Student: The target is the mouse UPF0598 protein C8orf82 homolog: MWPPSGAVRNLALVLARSQRARTCSGVERVSYTQGQSPEPRTREYFYYVDHQGQLFLDDSKMKNFITCFKDLQFLVTFFSRLRPNHSGRYEASFPFLSLCGRERNFLRCEDRPVVFTHLLASDSESPRLSYCGGGEALAIPFEPARLLPLAANGRLYHPAPERAGGVGLVRSALAFELSACFEYGPSSPTVPSHVHWQGRRIALTMDLAPLLPAAPPP

The starting nanobody is: EVQLVESGGGVVQPGGSLRLSCAASGFTFSSYNLYWYRQAAGIERELIAGIRSGGWTLYYDSVKGRFTISRDNSENTMYLQMNSLRAEDTGLYYCATLDYTSSYWETDYWGQGTLVTVSS

Here is the predicted structure of the unmutated complex.
Amino acid sequence: MWPPSGAVRNLALVLARSQRARTCSGVERVSYTQGQSPEPRTREYFYYVDHQGQLFLDDSKMKNFITCFKDLQFLVTFFSRLRPNHSGRYEASFPFLSLCGRERNFLRCEDRPVVFTHLLASDSESPRLSYCGGGEALAIPFEPARLLPLAANGRLYHPAPERAGGVGLVRSALAFELSACFEYGPSSPTVPSHVHWQGRRIALTMDLAPLLPAAPPP
Amino acid sequence: EVQLVESGGGVVQPGGSLRLSCAASGFTFSSYNLYWYRQAAGIERELIAGIRSGGWTLYYDSVKGRFTISRDNSENTMYLQMNSLRAEDTGLYYCATLDYTSSYWETDYWGQGTLVTVSS
């Protein structure tokens, strides 16, 4: 992300940190038990994805790189079956659901359920963005024109599969690398106007902006 | 085997200074971009500084002017000089080298973290 220093101040990071703290203290308590069975032959599990694209059980006491789920086949299955939660259960607290047989796997997220973690280079093809540790199985075409730097939180966004909310977050390390390609215009010195990619100067469309709220969702 | 080992954390008073180190092994250190992250209690891990293989640095505004990232390619070590520490800087500090061109988590490398506590 990122706007030039000074003029933008540190507002995005400071605001996100403050808002996160206030939001956590004000969020209602959702009651559930991992593995609960509200109906015969059905099991329900509850998950959380952070802004780095790491997946955890929602009630995990430690959420860090050591404790996140890393199994490739599990991650691919989980995120490939992700859809909006229209189950009638926990919809307010867990906006997404991954259906795996008779398991309802509810998901809430710090920001977006899709977090792009890697840019997959190709010898002869357009690059692809992979998300949530799923490798080439969870990857979509990279669309540099549709990158959206959001000044309010200092984060970078990109189109994502419609079934997973249509917009994904670019994790911070990848966003840092991509931000070197941004060009700022004179009328918008804190928001980039173009991206330079593979020898081309590409105007940013900003067409994802209406899909994002003014503050990160809980 | 790739390893990143942080050190230099400790307890310090507000306004104080600490210097963190990240010793790296198992890869061509000089060719990789390197990062410092921090994780405060109740807050998700966040990137605070980065340094490219060519030496270019970036800082998030919360630490800009107070923290300095650097690397010594001959010692395979990255540093974070932290000055003017505040209570909000308390947290677990991780170094990382992230291969954003790979499709798998196992090519991202993180240290175990070093704890910094800023208290009076």

How does it sit on the target?

Tutor: It has no reliably predicted placement. Every structure and binding outcome here comes from computation, with nothing measured. Residues are numbered sequentially along each chain, rather than by an antibody scheme.

Student: Would you expect S102L, in the binder's CDR3, to loosen its hold?

Tutor: Yes, the predicted hold loosens. Leucine replaces a small polar side chain with a greasy one, but neither design settles into a dependable pose, so contacts cannot explain the loss. The start remains the current lead.

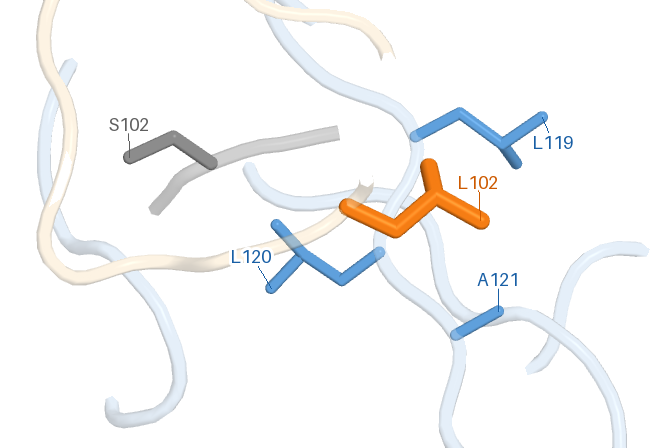
S102L is shown with the old side chain gray, the new one orange, and target L119, L120 and A121 blue. In every panel, a dashed line is a polar contact in that particular model; a bond that most other predictions lack is treated as absent in the text.

Student: True or false: S102W with W105S changes binding very little.

Tutor: False; predicted binding deteriorates. This variant effectively moves a tryptophan along CDR3. Its placement stays uncertain, and neither edit can be blamed alone. Both are dropped.

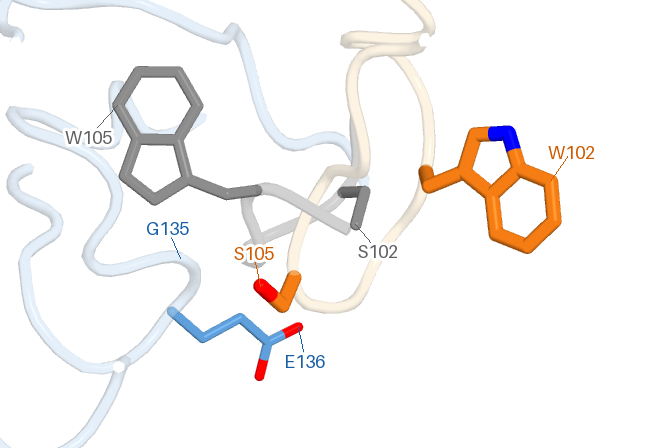
S102W and W105S are shown with target G135 and E136.

Student: What is your verdict on N33G with S103H: a help, a hindrance, or neither?

Tutor: A hindrance, as modelled. CDR1 loses an amide and CDR3 gains a ring, with no trustworthy interface to interpret. The start still leads.

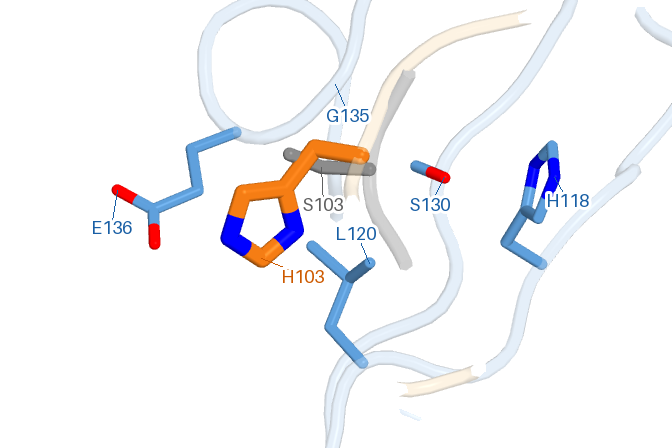
S103H is shown with target H118, L120, S130, G135 and E136.

Student: Does N33S with S103G weaken or strengthen binding?

Tutor: It strengthens predicted binding, and this variant becomes the current lead. A credible pose emerges, in which binder S33 hydrogen-bonds to target E177 and binder G103 grazes target L119 and W197. A short hydroxyl suits that carboxylate, and glycine may let CDR3 bend more freely, though the credit cannot be divided.

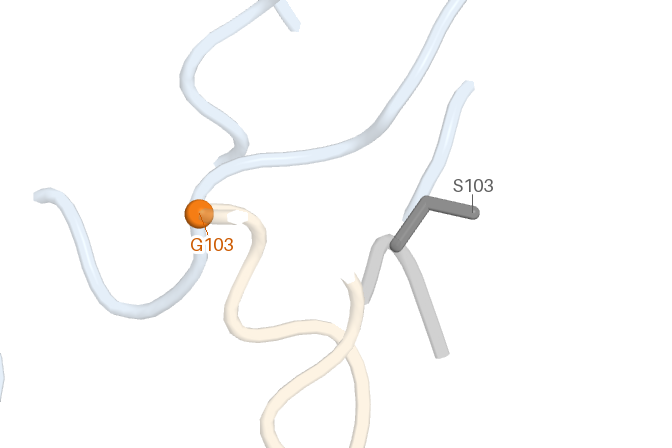
S103G is shown with no target residue near enough to draw.

Student: Would you expect I51T with G103S to loosen the hold?

Tutor: Yes, the modelled hold loosens, so neither is kept. Binder I51, in CDR2, and G103 only skim the target in the current lead, the former at target F176, yet the whole pose becomes doubtful. Loop shape may matter more here than direct contact.

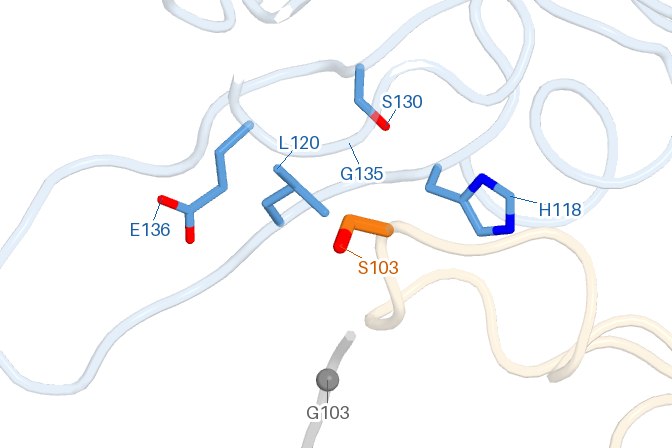
G103S is shown with target H118, L120, S130, G135 and E136.

Student: True or false: T57M with T101A changes binding very little.

Tutor: True, by prediction, so the current lead stays. Neither threonine, in CDR2 and CDR3 respectively, has a consistent target partner. Binder M57 just brushes target A12, and binder A101 stays unengaged. New contacts elsewhere, including binder I43 against target R20, bring no clear benefit.

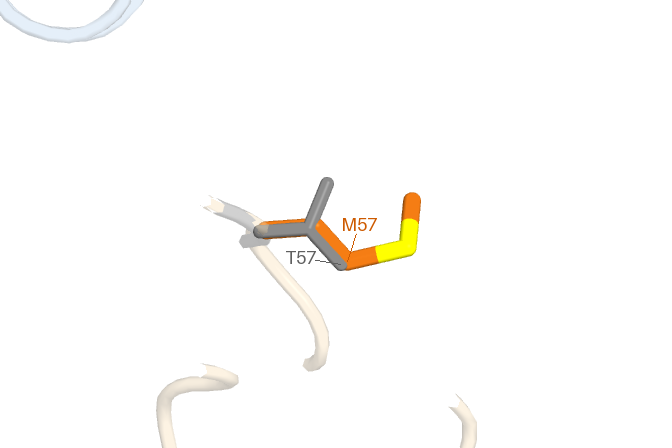
T57M is shown with no target residue within drawing range.

Student: Could you give me your verdict on D108N: help, hindrance, or neither?

Tutor: A large predicted hindrance, and it is discarded. Binder D108, in CDR3, forms a salt bridge with target R171 and a hydrogen bond to target H118. Asparagine is similar in size but neutral, and with it the pose is no longer dependable. Since this edit comes alone, it suggests that the negative charge anchors the loop.

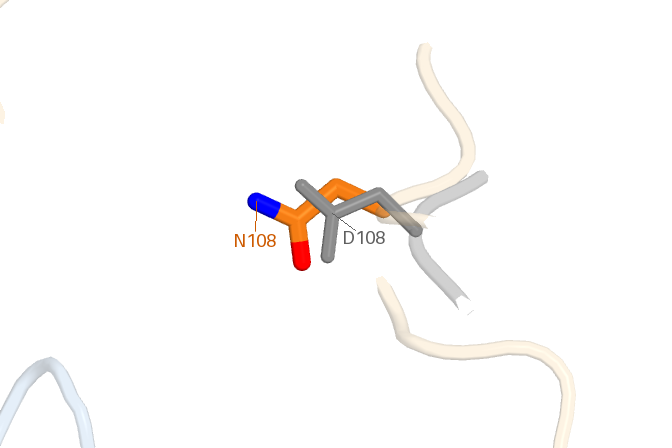
D108N is shown with no target residue close enough to include.

Student: Does T101A with T107N weaken or strengthen binding?

Tutor: Neither; computed binding is steady, and the current lead stands. Binder position 101 still lacks a lasting contact, while position 107, also in CDR3, skims target H118 with either side chain. Elsewhere, gains such as binder E44 against target H51 accompany the loss of binder W105 against target L178.

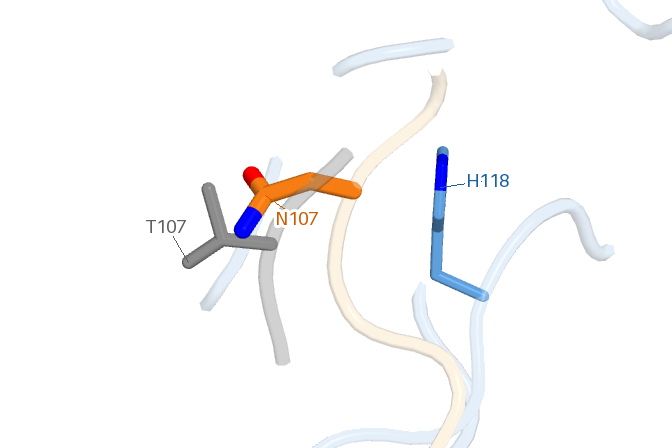
T107N is shown with target H118.

Student: Would you expect S33A with G103S to loosen the hold?

Tutor: Yes, the predicted hold loosens greatly, and both are rejected. Alanine lacks the hydroxyl that bonds to target E177, serine restricts the backbone more than glycine, and the placement becomes uncertain. Both variants that restore binder S103 lose their pose, which points toward glycine there, although neither isolates it.

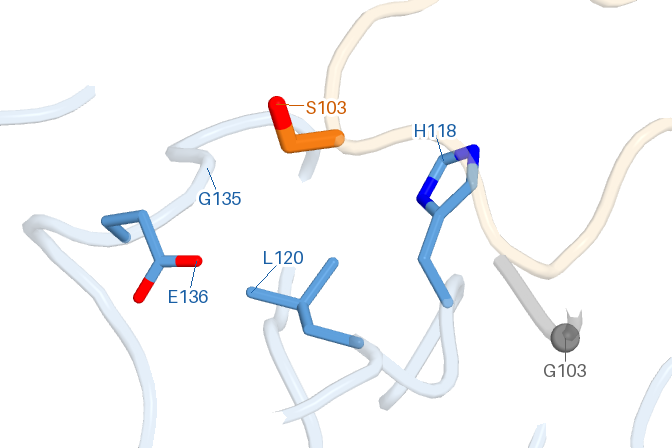
G103S is shown with target H118, L120, G135 and E136.

Student: True or false: L58N with T101S changes binding very little.

Tutor: False; predicted binding improves greatly, and both join the current lead. Binder N58, in CDR2, rests against target F176 just as leucine does. Binder S101 lightly touches target L119, L120 and A121, where threonine has no steady partner. The pose also shifts, bringing binder E44 against target H51 and binder D61 against target R9. The gain may reflect that overall reseating, but cannot be assigned to either edit.

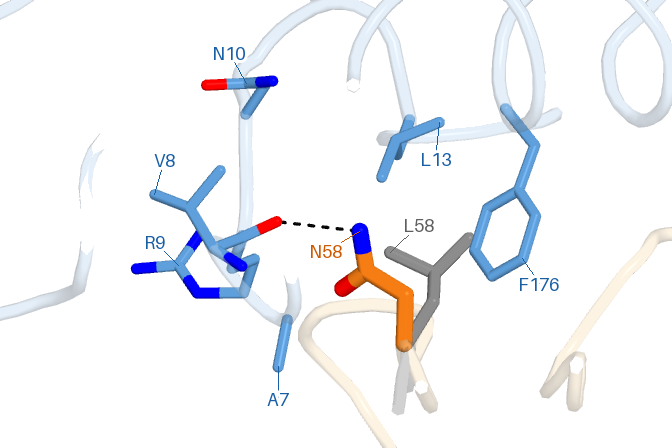
L58N is shown with target A7, V8, R9, N10, L13 and F176.

Student: Your verdict on G50A with L98F: help, hindrance, or neither?

Tutor: A large help in the predictions, and both carry forward. In CDR2, binder A50 packs against target F176, which glycine only grazes. In CDR3, binder F98 lies against target R171 and A173, which leucine scarcely reaches. The added methyl and broader ring plausibly fill gaps, though their shares are unknown. Binder N58 also gains a hydrogen bond to the backbone of target L13, and binder Y60 meets target A16 and R17, while binder D61 leaves target R9.

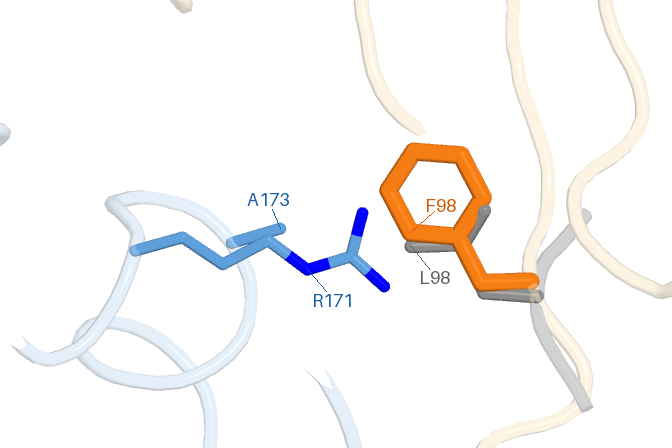
L98F is shown with target R171 and A173.

Student: Does Y59K with F98Y weaken or strengthen binding?

Tutor: It weakens modelled binding, so the current lead holds. Binder position 59, in CDR2, trades glancing contact with target V14 and L15 for packing against target L11. Binder Y98 keeps phenylalanine's partners. Despite a new salt bridge from binder E46 to target R17, binder Y35, R45 and L47 lose their packing with target F176, F65 and A173, respectively. The extra hydroxyl or the new charge may disturb the fit.

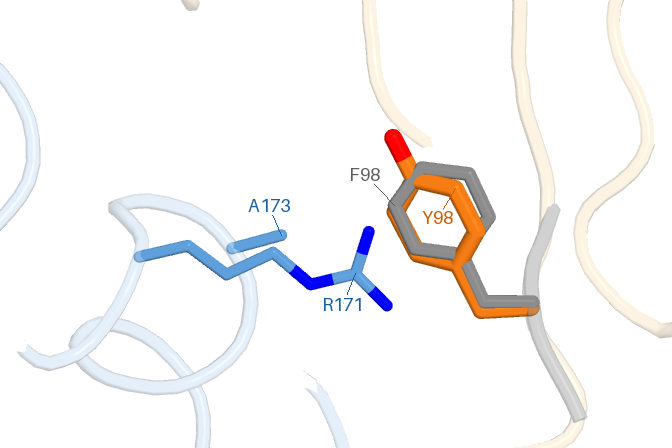
F98Y is shown with target R171 and A173.

Student: Would you expect N58I with Y104I to loosen the hold?

Tutor: Yes, the computed hold loosens, and neither is kept. Binder I58 still meets target F176 but cannot make the side-chain hydrogen bond to target L13. In CDR3, binder I104 keeps target L72 but loses target G135. That loop gains other contacts, while the binder's framework loses hydrogen bonds from Q39 to target K63's backbone and from E44 to target Y48. Which loss matters is unclear.

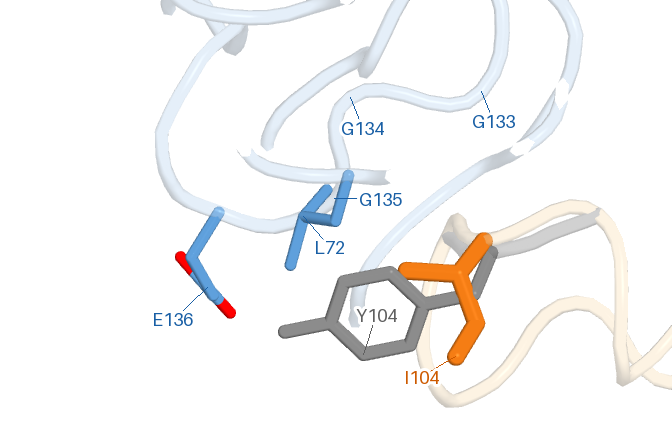
Y104I is shown with target L72 and G133 through E136.

Student: True or false: Y59T with Y104Q changes binding very little.

Tutor: True, as predicted binding goes, and the current lead remains. Binder T59 gives up tyrosine's faint contacts, and binder Q104 keeps target L72 but not G135. Binder L47 loses some packing, and binder N58 loses its bond to target L13. That bond and the G135 packing therefore seem dispensable, making them an incomplete explanation for the previous variant's decline.

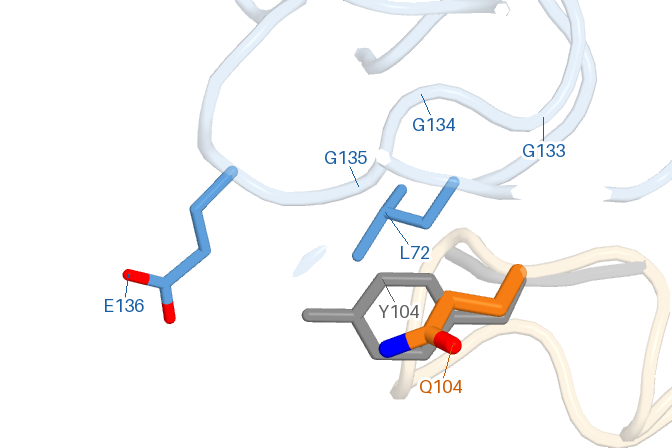
Y104Q is shown with target L72 and G133 through E136.

Student: Which design is best overall?

Tutor: The variant carrying N33S, G50A, L58N, L98F, T101S and S103G has a confidently modelled interface and is predicted to bind far better than the start: EVQLVESGGGVVQPGGSLRLSCAASGFTFSSYSLYWYRQAAGIERELIAAIRSGGWTNYYDSVKGRFTISRDNSENTMYLQMNSLRAEDTGLYYCATFDYSSGYWETDYWGQGTLVTVSS

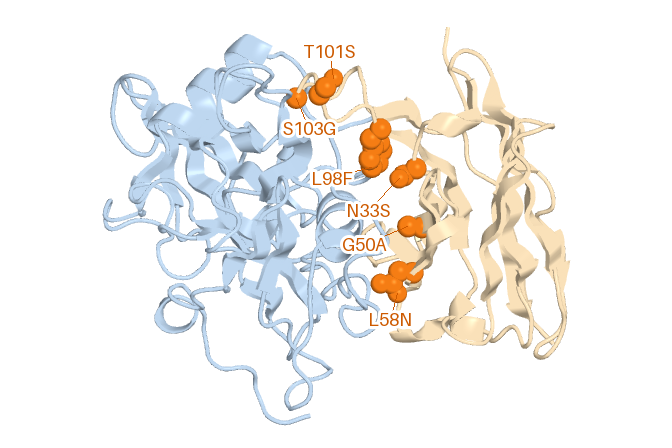
The final complex is shown with the target pale blue, the binder pale orange, and side chains differing from the start as orange spheres.

Student: What does this target want from a binder?

Tutor: The predictions favor close packing along the target's R171 to A180 stretch, with partners for its charges. Binder A50 and F98 supply small and aromatic nonpolar surfaces there, while binder Y35, W56 and N58 help surround target F176. Target E177 takes hydrogen bonds from binder S33 and Y35 and a salt bridge from binder R52. Target R171 pairs with the acidic binder D108.

In the binder's CDR3, the aromatics Y100 and W105 pack broadly, including against target H118, and the flexible G103 bonds backbone to backbone with target G135. Binder framework residues R45, Y94 and W110 cover target F65. The polar N58 and S101 are favored as a pair, while binder positions 57, 59, 104 and 107 tolerate some substitutions.

The predictions argue most directly against neutralizing binder D108. They also disfavor leucine at binder position 102 in the starting design and, on the evidence of paired edits only, removing the hydroxyl at 33, adding one at 98, or restoring serine at 103.